# Editing a nanobody against an AbiEii/AbiGii family toxin

The target is a bacterial nucleotidyl transferase of the AbiEii/AbiGii toxin family. The site combines an exposed strand with neighbouring helices and loops, and the binder is a 124-residue nanobody. All structures and binding outcomes here are computed rather than measured.

Target sequence: MPDGPWQGLFRHALTLIDEIRIHGTANPFWTFGGGTVLMLRYGHRMSKDIDIFVPNPQYLGYVKSRISDAASDITTDYEEHAEFVKLVLPDGEIDFVVSRNLTTPGFDEWTLMDHPMKVETAAEIVAKKMWHRGDRPTARDLFDLSLVIEREPDSLMAAGGVPDSPSRNLSANPGRAPRFPAAALQ

Starting nanobody: QVQLVESGGGLVQPGGSLRLSCAASGFTLDNYLMGWFRQDPGKEREFVAALKAKLGITAYADSVKGRFTISRDNAKNTLYLQMNNPKPEDTAVYYCARGRMYGNMYKASTYDYWGQGTQVTVSS

Predicted structure:
């Protein structure tokens, strides 16, 4: 297995997930997602940052460097917000983000680095990018969306009913929330 | 010349076990996406399991999780499917397949080389 910065960051992410398990709740639900999972699926671009999604904002308390000795031993450089914690390391970032699955089931089950885990589907990854960055996608978001349109068009068509809650950068009207138009999904 | 030859199929009792083998030649297993699919007559091939050995990834269809294990032996360049606790619905022709490392591992269209298949029959 070729090493890269994502593997080292991911080992740290697993340590932080153990903080939730040890000090919070046994068997916490979480998924591994974002651009690094797309890279593992399709190899379409380099990605190193680790995105971990959790359903409960109380989980974020266990991964803050101010609170957790394990987190502080990894890094003291972090951003704390109500719905995410970002840990900053020299090799990249580990994000813990409060989010529910937007598609069903939203994940596949892999064994990766000898750990069974839930990894986001390609459709879920792009759905979350559109949910959080709606009208203002980054160049990487558009590249990732184009890949998924090309490689998994049927999965995107099935996901076209993403819930109506808008991203923070969009109108408060739920009927105007970001959606995958059927023509763009083809 | 790329070849995949399945063996080890046959009749098995529910709750027993069976190990399928897929001898590969003309390429190194670890450099490719490897998969097992199965097929009933008149139906499309159904995903069973996949291995991306270079990336350390394995994945299984929900219907076989906890019962089947995909593995390989580099010295023999051979892929395996260990079938524990088989059920009558596991009865099918099983195919070994090779695809590019990157692609949708769950879709048969990702795979470009296929074996001839080996029949597995789970008696009721």
């Amino acid at each position: 297995m070729p090493d890269g910065p994502w593997q080292g960051l991911f080992r740290h992410a697993l340590t932080l997930i153990d903080e939730i398990r040890i000090h919070g709740t046994a068997n916490p639900f979480w998924t591994f997602g974002g651009g690094t999972v797309l890279m593992l699926r399709y190899g379409h671009r380099m990605s190193k940052d680790i995105d971990i999604f959790v359903p409960n904002p109380q989980y974020l308390g266990y991964v803050k460097s101010r609170i957790s000795d394990a987190a502080s031993d990894i890094t003291t450089d972090y951003e704390e917000h109500a719905e995410f914690v970002k840990l900053v390391l020299p090799d990249g970032e580990i994000d813990f983000v409060v989010s529910r699955n937007l598609t069903t089931p939203g994940f596949d089950e892999w064994t990766l680095m000898d750990h069974p885990m839930k990894v986001e589907t390609a459709a879920e990854i792009v759905a979350k990018k559109m949910w959080h960055r709606g009208d203002r996608p980054t160049a990487r978001d558009l590249f990732d969306l184009s890949l998924v349109i090309e490689r998994e068009p049927d999965s995107l068509m099935a996901a076209g009913g993403v819930p109506d809650s808008p991203s923070r950068n969009l109108s408060a009207n739920p009927g105007r929330a970001p959606r995958f138009p059927a023509a763009a999904l083809q | 010349q790329v070849q995949l030859v399945e063996s080890g199929g046959g009749l098995v009792q529910p709750g027993g076990s069976l190990r399928l083998s897929c001898a590969a030649s003309g390429f190194t297993l670890d450099n490719y996406l490897m998969g097992w699919f199965r097929q009933d007559p008149g139906k499309e091939r159904e995903f069973v399991a996949a291995l991306k050995a270079k990336l350390g990834i394995t994945a299984y269809a929900d219907s076989v999780k906890g019962r089947f294990t995909i593995s390989r032996d580099n010295a023999k360049n051979t892929l395996y499917l260990q079938m524990n606790n088989p059920k009558p619905e596991d009865t099918a022709v099983y195919y070994c397949a090779r695809g590019r490392m990157y692609g949708n591992m769950y879709k048969a269209s990702t795979y470009d080389y296929w074996g001839q298949g080996t029949q597995v029959t789970v008696s009721s």

Numbering runs sequentially along each chain, without an antibody scheme. Initially, the binder's CDR2 lies against the target strand around Trp110 and Thr111, while its Lys52 hydrogen-bonds to the backbone of target Leu40 and Arg41. CDR3 reaches both helix and strand, and framework Lys65 forms a salt bridge with target Glu109. Each step edits the working design, the best so far.

## Step 1: L55A

Q: In CDR2, Leu55 grazes target Met1, Leu40 and Leu112. How does L55A fare against the starting design?

A: Far worse, by prediction, so leucine stays. The variant has no reliable bound pose. Alanine may be too short to cover this hydrophobic patch.

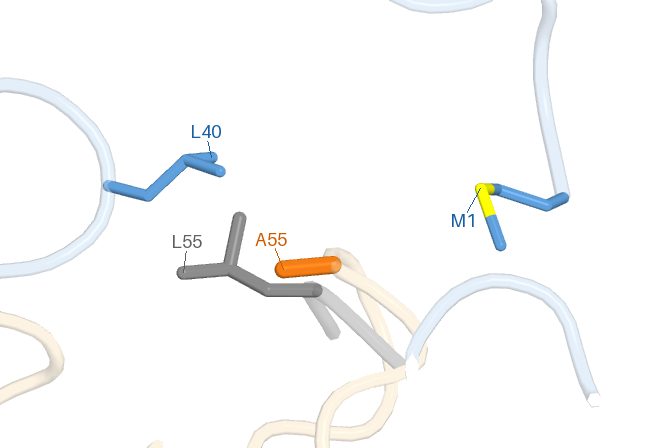
L55A beside target Met1 and Leu40, with the old side chain gray, the new one orange and target residues blue. Here and below, any dashes link polar atoms that lie close in one sampled model; a bond that most other predictions lack is treated as absent in the text.

## Step 2: G56N

Q: CDR2's Gly56 lightly touches target Met1, Thr111, Leu112 and Met113. What does G56N do to the strength of the complex?

A: Nothing notable is predicted, and glycine remains. Asn56 makes a backbone hydrogen bond with target Met113, which apparently adds little in this setting.

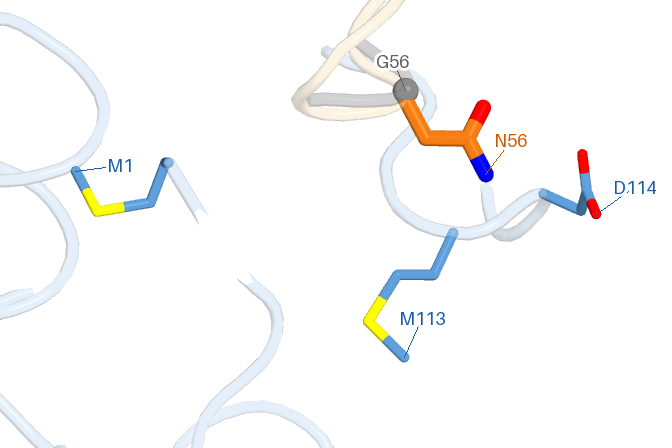
G56N near target Met1, Met113 and Asp114.

## Step 3: L55F and T58Q

Q: Binder Leu55 skims the hydrophobic patch, while Thr58, also in CDR2, pairs backbone to backbone with target Thr111. What's the likely effect of L55F with T58Q?

A: Likely no real change, so neither is kept. Phe55 rests against target Leu40, and Gln58 adds packing to its bond with Thr111. The extra contact brings no evident net benefit.

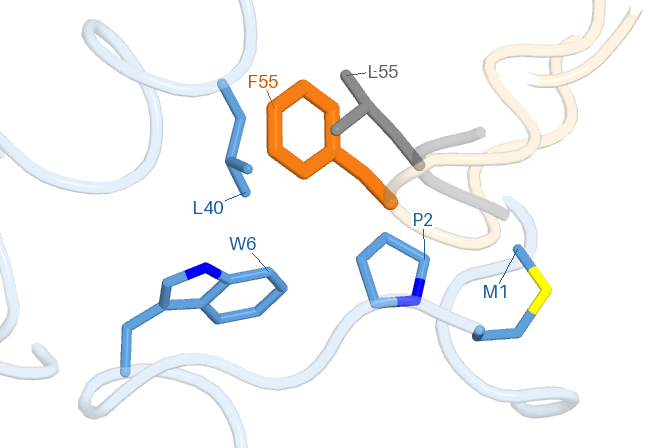
L55F among target Met1, Pro2, Trp6 and Leu40.

## Step 4: Y102D

Q: CDR3's Tyr102 lies against target Tyr42 and Gly43. Should Y102D be a priority when choosing binders to make?

A: Yes, predicted binding rises, and Y102D joins the working design. Asp102 still meets Tyr42 and now engages target Arg151 through packing, a backbone hydrogen bond and a salt bridge. Pairing opposite charges plausibly outweighs the loss of binder Gly103's backbone bond to target Arg41.

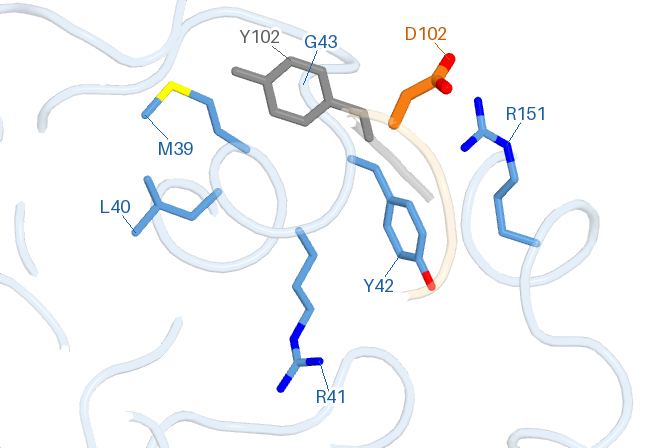
Y102D with target Arg41, Tyr42, Gly43 and Arg151.

## Step 5: K54I and K107R

Q: CDR2's Lys54 brushes target Met1, and CDR3's Lys107 has no stable partner on the target. After K54I and K107R, how well does the nanobody bind?

A: Less well, the prediction says, so both lysines stay. Ile54 makes no lasting contact, and Arg107 just reaches target Arg151. The lost touch or the meeting of positive charges could be responsible.

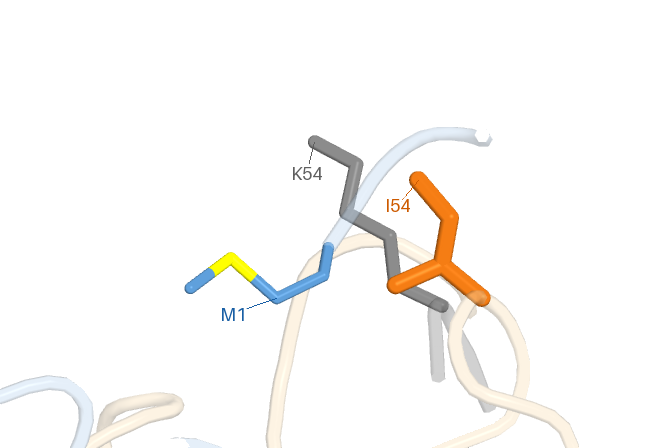
K54I beside target Met1.

## Step 6: G103I and M105Y

Q: In CDR3, Gly103 grazes target Arg41 and Tyr42, while Met105 leans on target Trp110. How does the G103I and M105Y variant compare with the working design?

A: It is predicted to fare far worse and is dropped. No convincing pose emerges. Both edits add bulk and might crowd the interface, but neither can be blamed individually.

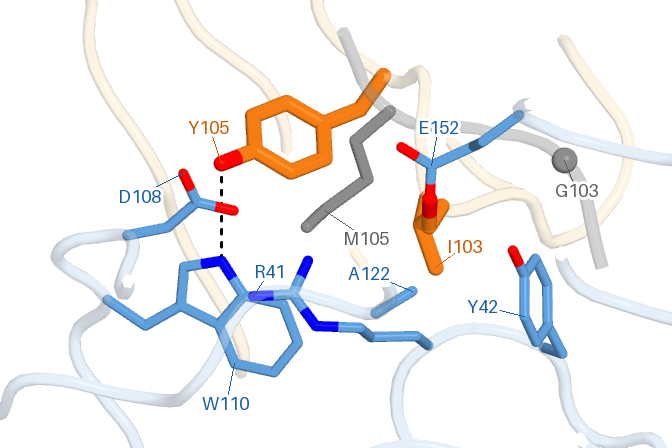
G103I and M105Y with target Arg41, Tyr42 and Trp110.

## Step 7: L55I and D102N

Q: Binder Leu55 now packs against target Leu40, and Asp102 holds target Tyr42 and Arg151. What do L55I and D102N do to the complex?

A: They weaken it greatly in the model, and neither is kept. Ile55 only skims target Leu40 and Leu112. Neutral Asn102 retains the backbone bond to Arg151 but loses the salt bridge and packing there. Either edit could account for the drop.

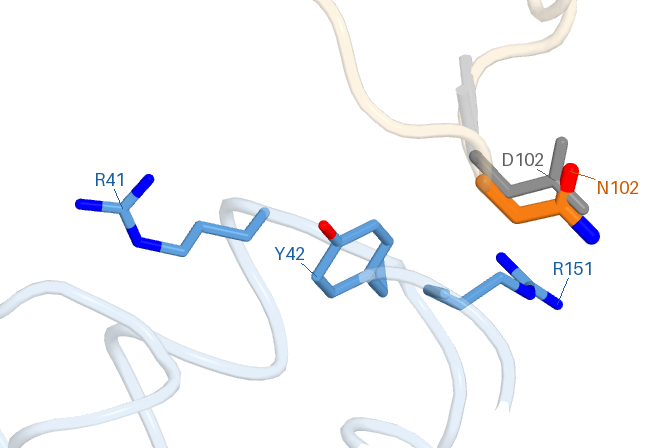
D102N near target Arg41, Tyr42 and Arg151.

## Step 8: K107F

Q: Binder Lys107 makes no persistent target contact. What's the likely effect of K107F?

A: A large predicted loss in binding, so lysine stays. The variant cannot be placed reliably, and the contacts don't explain why.

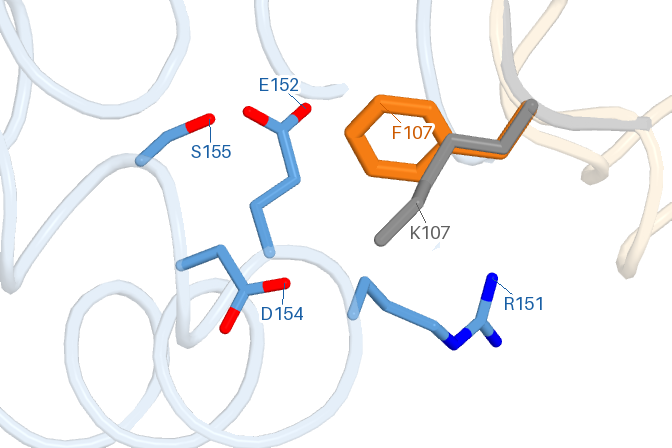
K107F laid onto the earlier design's pose, near target Arg151, Glu152, Asp154 and Ser155.

## Step 9: I57F

Q: CDR2's Ile57 nestles against target Trp110 and Leu112. Does I57F deserve priority?

A: No, predicted binding falls sharply, and isoleucine remains. There is no dependable pose to inspect, but a rigid aromatic ring may not fit where the smaller, branched side chain does.

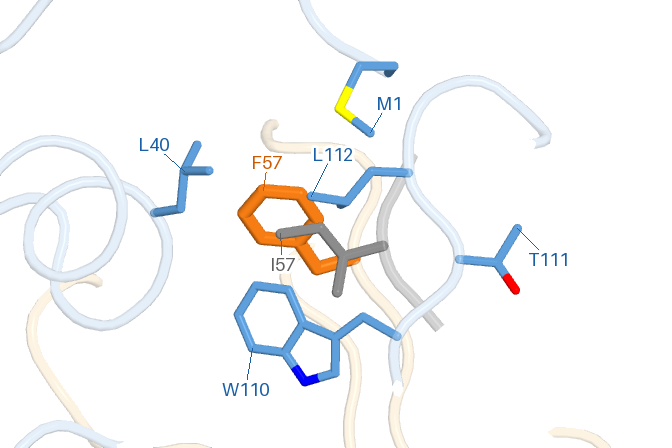
I57F among target Leu40, Trp110 and Leu112.

## Step 10: N31D and T58Q

Q: CDR1's Asn31 has no steady hold on the target, and binder Thr58 bonds to target Thr111's backbone. After N31D and T58Q, how well does the nanobody bind?

A: Better than before, by prediction, and both edits are carried forward. Asp31 still finds no partner, while Gln58 preserves the backbone bond. Binder Gly56 gains its own backbone bond with target Met113. Longer pairing along the strand may help, though this step cannot separate the edits.

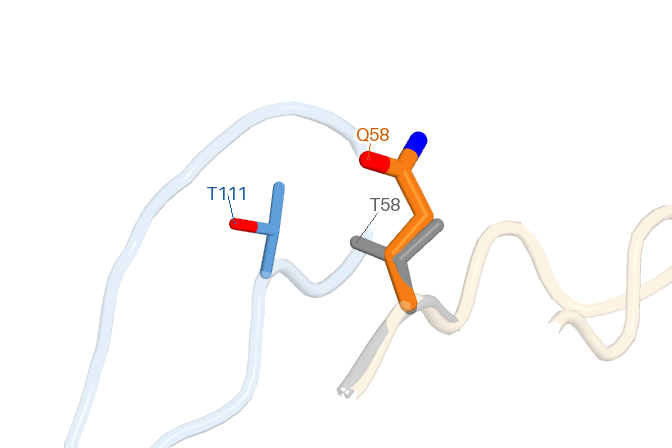
T58Q beside target Thr111.

## Step 11: G56N

Q: Binder Gly56 now pairs with target Met113's backbone. How does G56N fare in this setting?

A: It fares better in the prediction and enters the working design. Asn56 keeps the bond and also packs against Met113. That packing was absent in step 2, so the intervening edits may have positioned the loop to make use of a side chain.

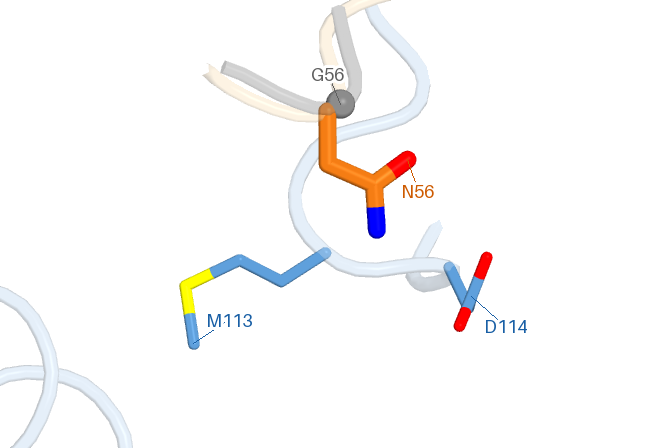
G56N with target Met113 and Asp114.

## Step 12: Q58T

Q: Binder Gln58 now both bonds to and lies against target Thr111. What does the reversal Q58T do to the complex?

A: It weakens the modelled complex substantially, so glutamine stays. Thr58 keeps the backbone bond but loses the packing, suggesting that glutamine's reach matters here. Given the even result in step 3, that benefit seems to depend on the surrounding sequence.

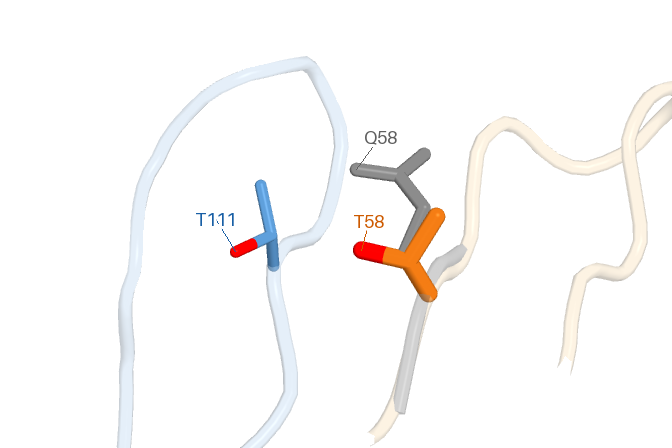
Q58T next to target Thr111.

## Step 13: A59Q

Q: CDR2's Ala59 makes glancing contact with target Glu109 and Trp110. What's the likely effect of A59Q?

A: A large loss in binding is expected, and alanine is retained. Gln59 hydrogen-bonds to Trp110 and packs against it, but binder Tyr106 loses its own bond to Trp110 and its contact with target Asp108. Binder Asp62 also comes near the like-charged Glu109. These costs probably outweigh the gains, which include renewed packing of binder Asp102 against target Arg151.

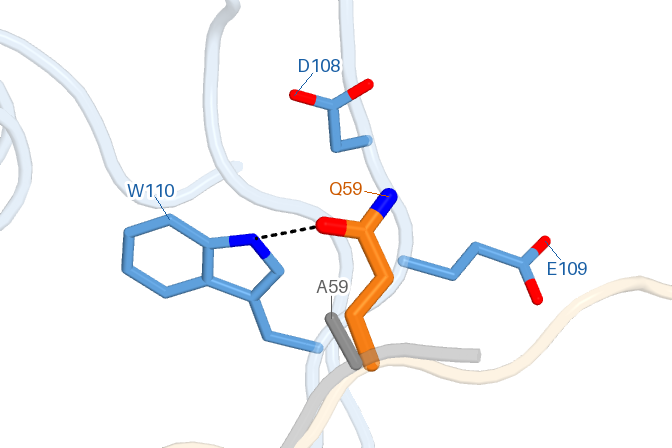
A59Q near target Asp108, Glu109 and Trp110.

## Step 14: L55F and D102Y

Q: Binder Leu55 sits against target Met1 and Leu40, while Asp102 engages target Tyr42 and Arg151. Should L55F with D102Y be prioritized?

A: No, computed binding falls, and the pair is set aside. Phe55 packs only against Leu40. Tyr102 returns to target Tyr42 and Gly43, giving up the bonds to Arg151, a plausible cost in light of step 4.

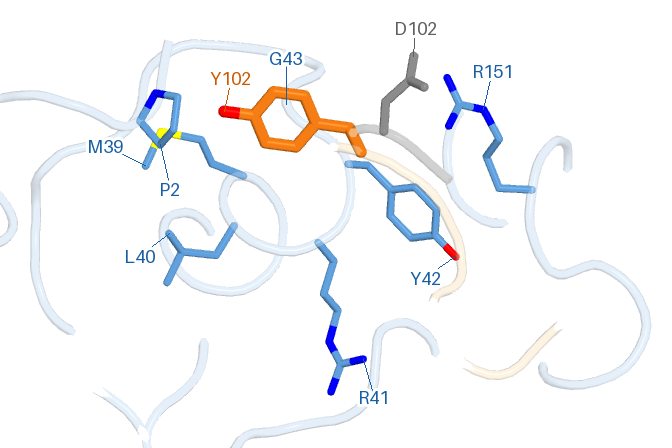
D102Y with target Tyr42, Gly43 and Arg151.

## Step 15: L55F

Q: Binder Leu55 covers target Met1 and Leu40. After L55F alone, how well does the nanobody bind?

A: About as well as before, by prediction, so leucine stays. Phe55 covers the same two residues. This tolerance points to D102Y as the likelier cause of the loss in step 14.

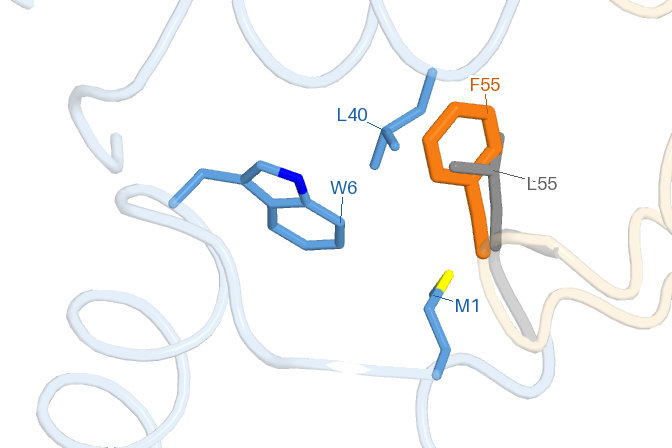
L55F beside target Met1, Trp6 and Leu40.

## Step 16: N56R and G103V

Q: Binder Asn56 bonds to and packs against target Met113, while Gly103 brushes target Arg41 and Tyr42. How does N56R with G103V fare against the working design?

A: About equally in the model, and neither is adopted. Arg56 keeps both Met113 contacts and adds a salt bridge to target Asp114, but it also approaches target Arg11, so attraction and repulsion may cancel. Val103 touches the target as lightly as glycine does.

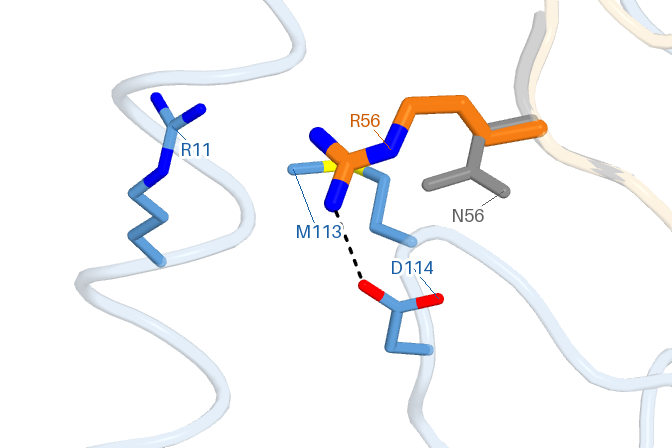
N56R among target Arg11, Met113 and Asp114.

## The resulting design: N31D, G56N, T58Q and Y102D

The best design is the one reached in step 11. It is predicted to bind far better than the start, with a confidently modelled interface.

Final nanobody: QVQLVESGGGLVQPGGSLRLSCAASGFTLDDYLMGWFRQDPGKEREFVAALKAKLNIQAYADSVKGRFTISRDNAKNTLYLQMNNPKPEDTAVYYCARGRMDGNMYKASTYDYWGQGTQVTVSS

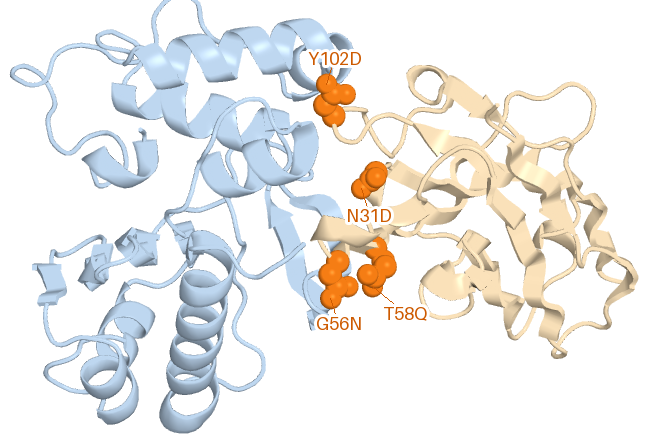
The final complex, with the target pale blue, the binder pale orange and side chains that differ from the start as orange spheres.

## What this target wants from a binder

Along the strand, the predictions favor a CDR2 that pairs its backbone with target Thr111 and Met113 and adds packing through Gln58 and Asn56. Both side chains help only in some sequence contexts. Binder Asp31 accompanies them, with no separately demonstrated benefit.

At the hydrophobic patch, the models favor leucine or phenylalanine at binder position 55, against target Met1 and Leu40. They favor isoleucine at 57, against target Leu40, Trp110 and Leu112.

In CDR3, they favor aspartate at 102, facing target Arg151. Binder Asn104 rests on target Tyr42, while binder Met105 and Tyr106 engage target Trp110. The binder's lysines complete the modelled interface: Lys52 bonds to the backbone of target Leu40 and Arg41, Lys54 meets Met1, and Lys65 pairs with Glu109.

The predictions argue against alanine at binder position 55, phenylalanine at 57 or 107, and glutamine at 59, where new contacts come at the expense of existing ones. They also disfavor K54I with K107R, G103I with M105Y, and L55I with D102N, though only as pairs.